# Minibinder variants against a ParA family protein from Acetobacteraceae

Target sequence: MSVATVDFDTQRTLTKWISRRENNGIDVPGIENYIADPDNEEAARDVLKIDDVDIVFVDTPPSIDHYPGTMKLLAQNVDLVLVPTKVGISDTESAEQLLEVLASWNVPTLAVINLVKISAKRPLKKAKQRIVGLAELSAVDIPDYTDFLVADEAGLGATEVSKCNGADAIAAFWADVKRIINRKTGRGV

Starting binder: MSPAEERRAAKRPPHPPLFIVAFSWLIRLRLGDEATRYVSRAERRQRMADNEEVFAGLRATPAFR

Co-folded model of the target and the binder:
């Protein structure tokens, strides 16, 4: 599968990860990375014209408030918007606000609970109750594992390393992503 | 049609791309595996072994203990 990425985040975290990947001494598959300013709506239109890959991943800030024109244009013209949230009330309130806007725009979404600690059962249950009223929520929670940070430092995905703790959770989450895309588009991913 | 346009057209997948908006953390956790072409089971095993060696080296540093 061929992949392109678009980095709209001014911190360039995704672009920096790709640089680490290219410099880690391993022959890895090429990823075509584009950098775009989030305040440039024309760049968003150009991104949507990419047509020589199987998947385009678009990294955006999670907030609509800073760049509302660009965020609306992207959200309304993509196949899926993934919305992660932590368990805390301020995190879930921010996610709820975003999900409400996306729903009002009739944008396909999938929410996921991120950075879950195994001992936090009651806060997790409350967070899920808030989210399921607004959007489809993945059955897979993403745990808070240090091994994800190790993979990130290596410029590797968690599922590219067999001994990475939590790699199975990441694989299961992306199976949910593919299932939802197949349901909404009829396309096999 | 220019030769560059012809080469680009010959490389296009048969379907339009899937566009997925996500937070960078989620993309980075999976992205490398999505970009992988499995030309053989032996090549897959070699790439996984190389990746494991880099990962294990970093995991052993004080920053991640």
């Amino acid at each position: 599968m061929s992949v392109a990425t678009v980095d709209f985040d001014t911190q360039r975290t995704l672009t920096k990860w790709i640089s680490r990947r290219e410099n880690n001494g391993i022959d890895v598959p090429g990823i075509e990375n584009y950098i775009a300013d989030p305040d440039n709506e024309e760049a968003a239109r150009d991104v949507l014209k990419i047509d020589d890959v199987d998947i385009v991943f678009v990294d955006t800030p999670p907030s609509i408030d800073h760049y509302p024109g660009t965020m609306k244009l992207l959200a309304q013209n993509v196949d899926l918007v993934l919305v992660p949230t932590k368990v805390g009330i301020s995190d879930t309130e921010s996610a709820e606000q975003l999900l409400e806007v996306l729903a009002s725009w009739n944008v396909p979404t999938l929410a996921v609970i991120n950075l879950v600690k195994i001992s936090a059962k009651r806060p997790l249950k409350k967070a899920k109750q808030r989210i399921v009223g607004l959007a489809e929520l993945s059955a897979v929670d993403i745990p808070d594992y240090t091994d994800f940070l190790v993979a990130d430092e290596a410029g590797l995905g968690a599922t590219e390393v067999s001994k990475c703790n939590g790699a199975d959770a990441i694989a299961a989450f992306w199976a949910d992503v593919k299932r939802i895309i197949n349901r909404k588009t009829g396309r096999g991913v | 049609m220019s030769p560059a346009e012809e080469r680009r057209a010959a490389k296009r997948p048969p379907h339009p791309p899937l566009f997925i908006v996500a937070f960078s953390w989620l993309i980075r956790l999976r992205l490398g595996d999505e970009a992988t072409r499995y030309v053989s089971r032996a090549e897959r095993r070699q790439r996984m072994a190389d990746n494991e060696e880099v990962f294990a080296g970093l995991r052993a540093t004080p920053a991640f203990r």

All structures and binding changes here are computed predictions, not measurements.

## The binder's strand, second helix and their surroundings

What happens when binder leucine 26 goes to valine and leucine 29 to arginine?

Result: The pair is expected to reduce affinity. Leu26 touches target Pro84 and Phe173, while Leu29 meets target Phe148 and Ile170. The candidate cannot be placed reliably. Either shrinking a side chain or adding charge could spoil this nonpolar fit.

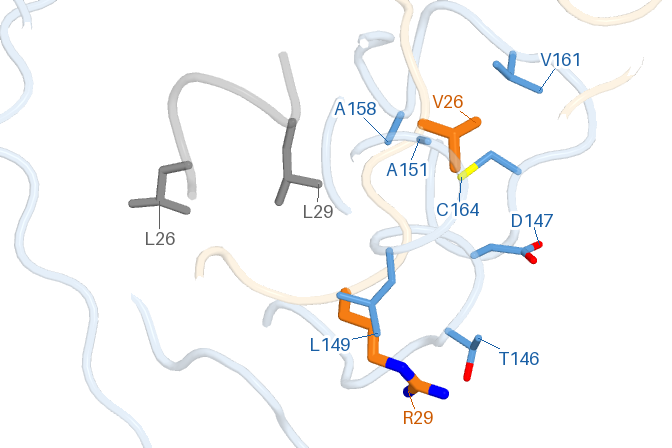
Leucine 26 to valine and leucine 29 to arginine, overlaid on the earlier pose, with old side chains gray, new ones orange and target residues, including Ala158, blue. Only one of the repeated predictions is pictured each time, with dashes for its possible hydrogen bonds; the discussion ignores those that don't recur across predictions.

How does the binder fare with leucine 18 to phenylalanine and phenylalanine 19 to asparagine?

Result: Affinity is expected to fall sharply. Both original residues hydrogen-bond to the target's backbone, and their side chains meet nonpolar target residues such as Ile181 and Val47. No dependable complex emerges, so extra bulk and new polarity remain equally suspect.

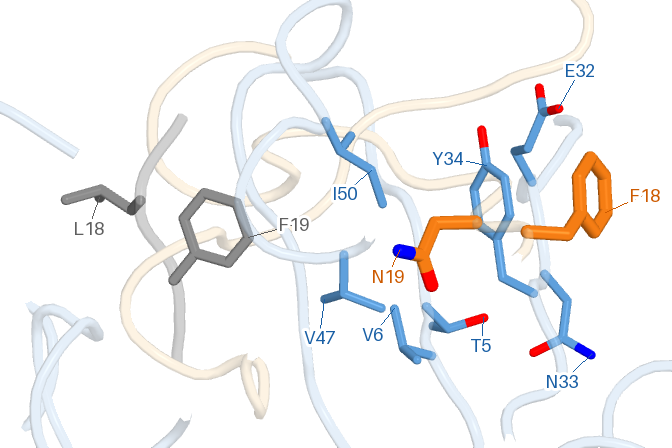
Leucine 18 to phenylalanine and phenylalanine 19 to asparagine, overlaid on the earlier pose, with target Tyr34 and Val47.

What about binder isoleucine 20 to methionine with asparagine 51 to histidine?

Result: This candidate is expected to reduce affinity greatly. In the strand, Ile20 nestles against target Phe57, Leu82 and Ile181. In the third helix, Asn51 hydrogen-bonds to target Glu160's backbone. With the new arrangement uncertain, neither replacement can be singled out.

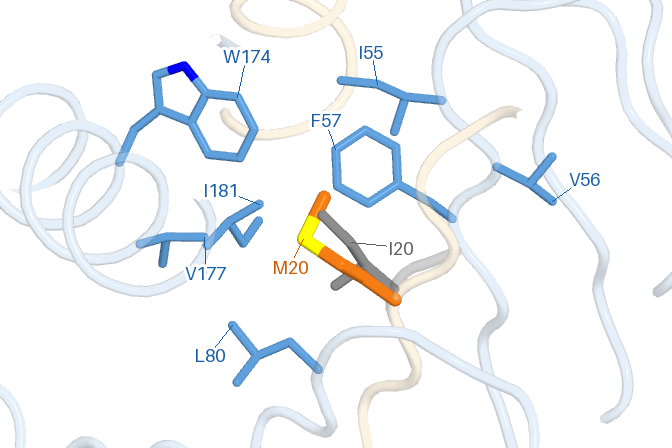
Isoleucine 20 to methionine, with target Phe57 and Ile181.

What follows from binder histidine 15 to methionine and arginine 47 to valine?

Result: A large reduction in affinity is expected, and no trustworthy pose is found. His15 only grazes target Arg187, as Arg47 does target Pro29, so the contacts leave this loss unexplained.

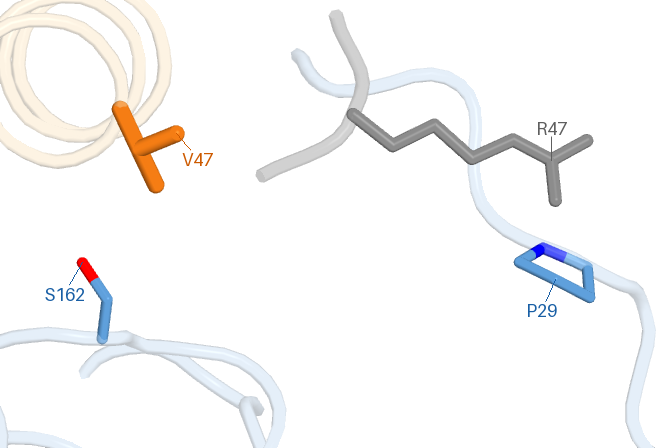
Arginine 47 to valine, overlaid on the earlier pose, with target Pro29 and Ser162.

What does binder valine 21 to alanine do?

Result: Predicted affinity is essentially unchanged, so valine stays. Alanine loses contact with target Val58 and Thr60 but keeps Val78, Val81 and the backbone hydrogen bonds to Leu80 and Leu82. Preserved strand pairing, plus a new bond from binder Ala22 to target Thr60, may compensate.

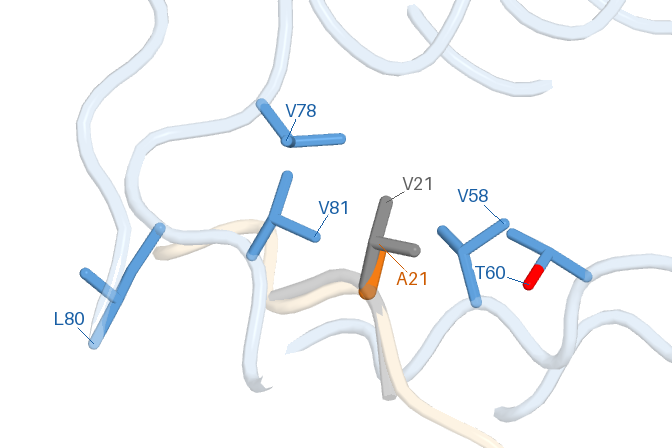
Valine 21 to alanine, with target Val58, Val78 and Val81.

How does binder isoleucine 27 to tryptophan compare with the baseline?

Result: Tryptophan is expected to reduce affinity. Ile27, in the second helix, rests against target Phe57 and Asp59. The candidate has no reliable placement, perhaps because the double ring needs more room.

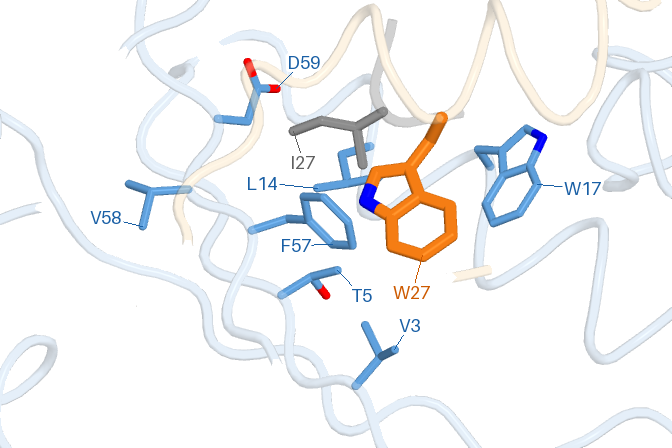
Isoleucine 27 to tryptophan, overlaid on the earlier pose, with target Phe57 and Asp59.

And binder proline 17 to serine?

Result: Reduced affinity is expected. Pro17 lies against target Asp51 and Val53, just before the binder's strand. Serine's contacts are uncertain, but losing the ring plausibly removes both nonpolar surface and backbone restraint.

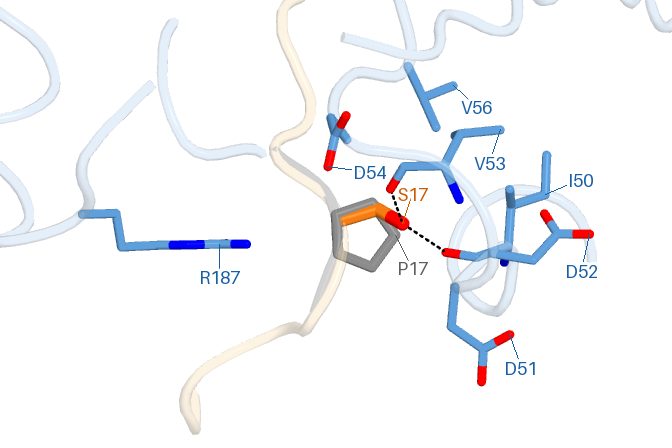
Proline 17 to serine, with target Asp51 and Val53.

## The end of the second helix

What comes of binder glutamate 34 to aspartate with threonine 36 to phenylalanine?

Result: Together they are expected to reduce affinity, and the starting binder remains the baseline. Glu34 touches target Phe57 and forms a salt bridge with target Lys178, while Thr36 skims target Met1 and Pro29. Shorter reach or added bulk might be responsible, but the complex is too uncertain to tell.

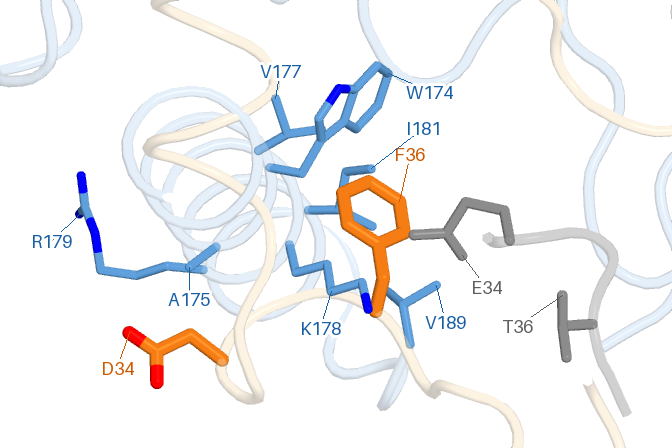
Glutamate 34 to aspartate and threonine 36 to phenylalanine, overlaid on the earlier pose, with target Trp174 and Lys178.

What if binder glutamate 34 goes to alanine?

Result: This is expected to enhance affinity, and the candidate becomes the baseline. Alanine still touches target Phe57 but gives up the salt bridge, which appears dispensable. A small, helix-favoring residue may suit this aromatic neighbor. Contacts also shift elsewhere, with binder Ile27 reaching target Leu14 and binder Leu58 reaching target Tyr34.

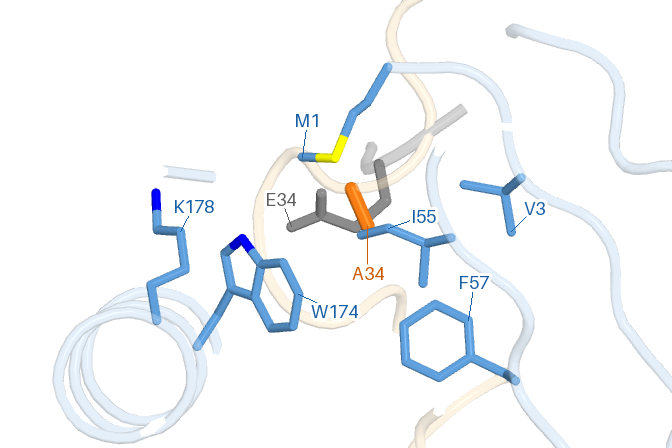
Glutamate 34 to alanine, with target Phe57, Trp174 and Lys178.

## The first helix and the turn after the strand

What is the effect of binder lysine 11 to arginine?

Result: Affinity is expected to hold steady, and the baseline stands. Lysine hardly reaches target Asp52, whereas arginine lies against it and forms a salt bridge. Competition from water may make that bridge worth little.

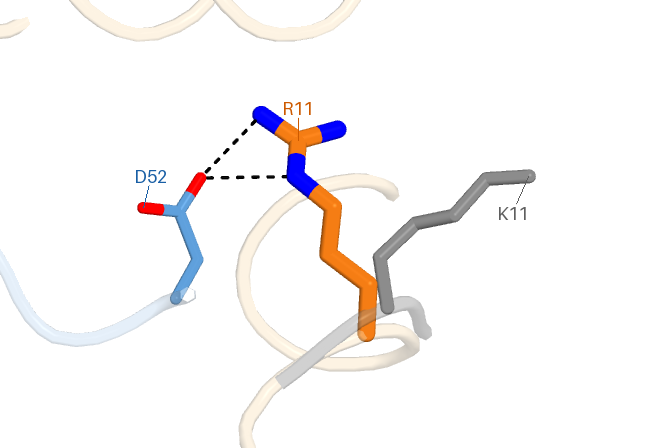
Lysine 11 to arginine, with target Asp52.

What if binder lysine 11 to arginine comes with phenylalanine 23 to proline?

Result: The combination is expected to enhance affinity greatly, and both replacements join the baseline. Arg11 again pairs with target Asp52. Phe23 touches target Pro62 and Pro84, while proline keeps only Pro84. Since arginine alone changes little, proline seems responsible, possibly with arginine's help. The contacts do not explain so large a gain, but proline may stiffen the turn between strand and helix.

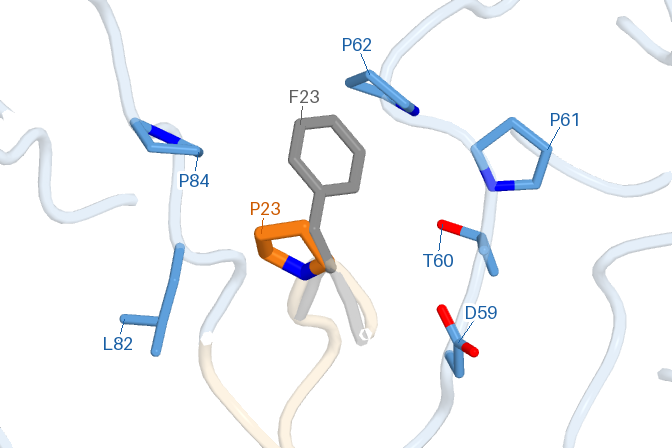
Phenylalanine 23 to proline, with target Pro62 and Pro84.

## The binder's tail

How does binder alanine 56 to proline fare?

Result: No appreciable change in affinity is expected, so alanine stays. Its backbone hydrogen bond to target Asp46 gives way to a glancing contact, consistent with proline lacking an amide hydrogen. New hydrogen bonds from binder Tyr38 and Arg41 to the target's backbone may offset the loss.

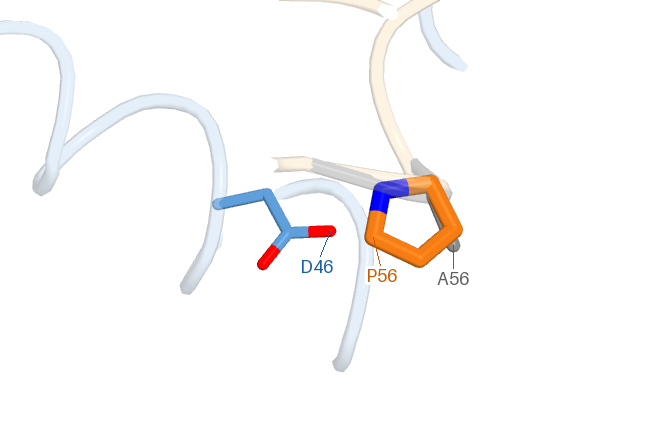
Alanine 56 to proline, with target Asp46.

What about binder leucine 58 to arginine?

Result: Arginine is expected to reduce affinity and is not kept. In this baseline, Leu58 sits among target Tyr34, Val47 and Ile50. Arginine finds no lasting contact, and binder Ala56 and Gly57 lose their hydrogen bonds to target Asp46. Charge probably suits this nonpolar patch poorly.

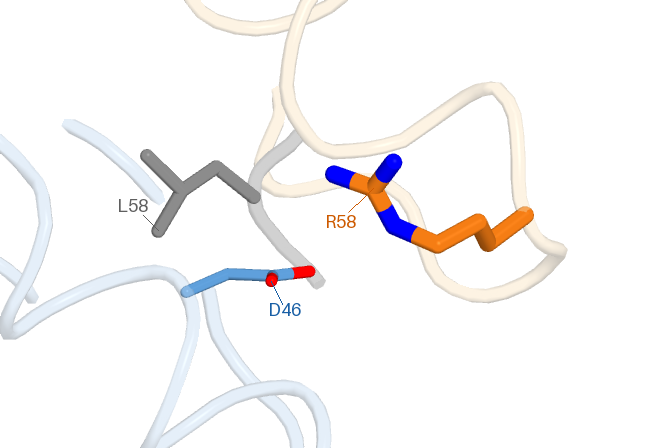
Leucine 58 to arginine, with the old binder overlaid on the new pose and target Asp46 shown.

## The body of the second helix

What follows from binder glycine 32 to tyrosine and tyrosine 38 to phenylalanine?

Result: Predicted affinity drops steeply, so neither is kept. Gly32 brushes target Glu160, and Tyr38 leans on target Pro29. The candidate's placement is unresolved, and crowding at position 32 or the missing hydroxyl at 38 could each contribute.

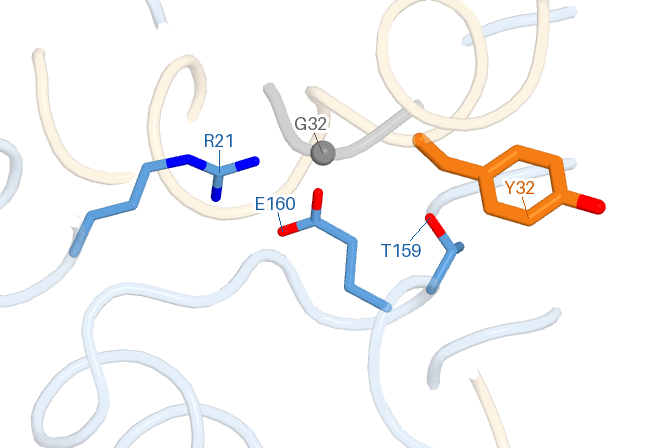
Glycine 32 to tyrosine, with target Arg21, Thr159 and Glu160.

What does binder arginine 30 to leucine do?

Result: Leucine is expected to enhance affinity and is carried forward. Arg30 touches target Trp174, whereas leucine reaches both Phe173 and Trp174. Binder Ile20 and Asp33 also gain contact with that tryptophan. An uncharged side chain plausibly fits these aromatic rings better.

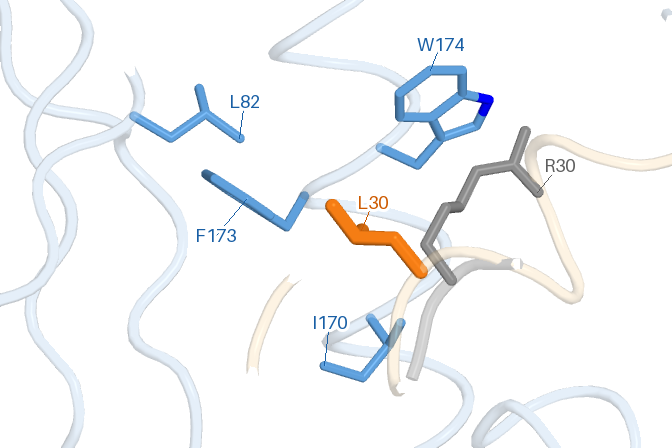
Arginine 30 to leucine, with target Phe173 and Trp174.

## The whole interface

The best candidate carries Arg11, Pro23, Leu30 and Ala34, and its predicted affinity is far above the starting binder's.

Final sequence: MSPAEERRAARRPPHPPLFIVAPSWLIRLLLGDAATRYVSRAERRQRMADNEEVFAGLRATPAFR

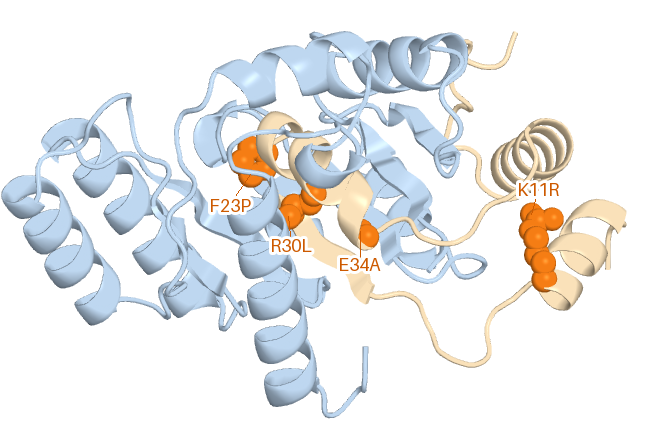
The final complex, with the target pale blue, the binder pale orange and side chains that differ from the start as orange spheres.

The predictions favor a nonpolar binder strand at positions 18 to 22, paired with the target's backbone around Val56 and Leu80. They support keeping Pro17, Leu18, Phe19 and Ile20, though the last three are varied only in double replacements. Position 21 tolerates alanine, and proline is preferred at 23, at least alongside Arg11.

On the second helix, they favor medium-sized nonpolar residues at 26, 27, 29 and 30, facing target Phe57, Phe148, Phe173 and Trp174, with a small alanine at 34. The tail prefers leucine at 58, although it occupies a different target surface in the starting complex, making its position less certain.

The predictions argue against tryptophan at binder position 27, serine at 17 and arginine facing nonpolar patches. Overall, they favor strand pairing and a snug nonpolar fit over extra salt bridges.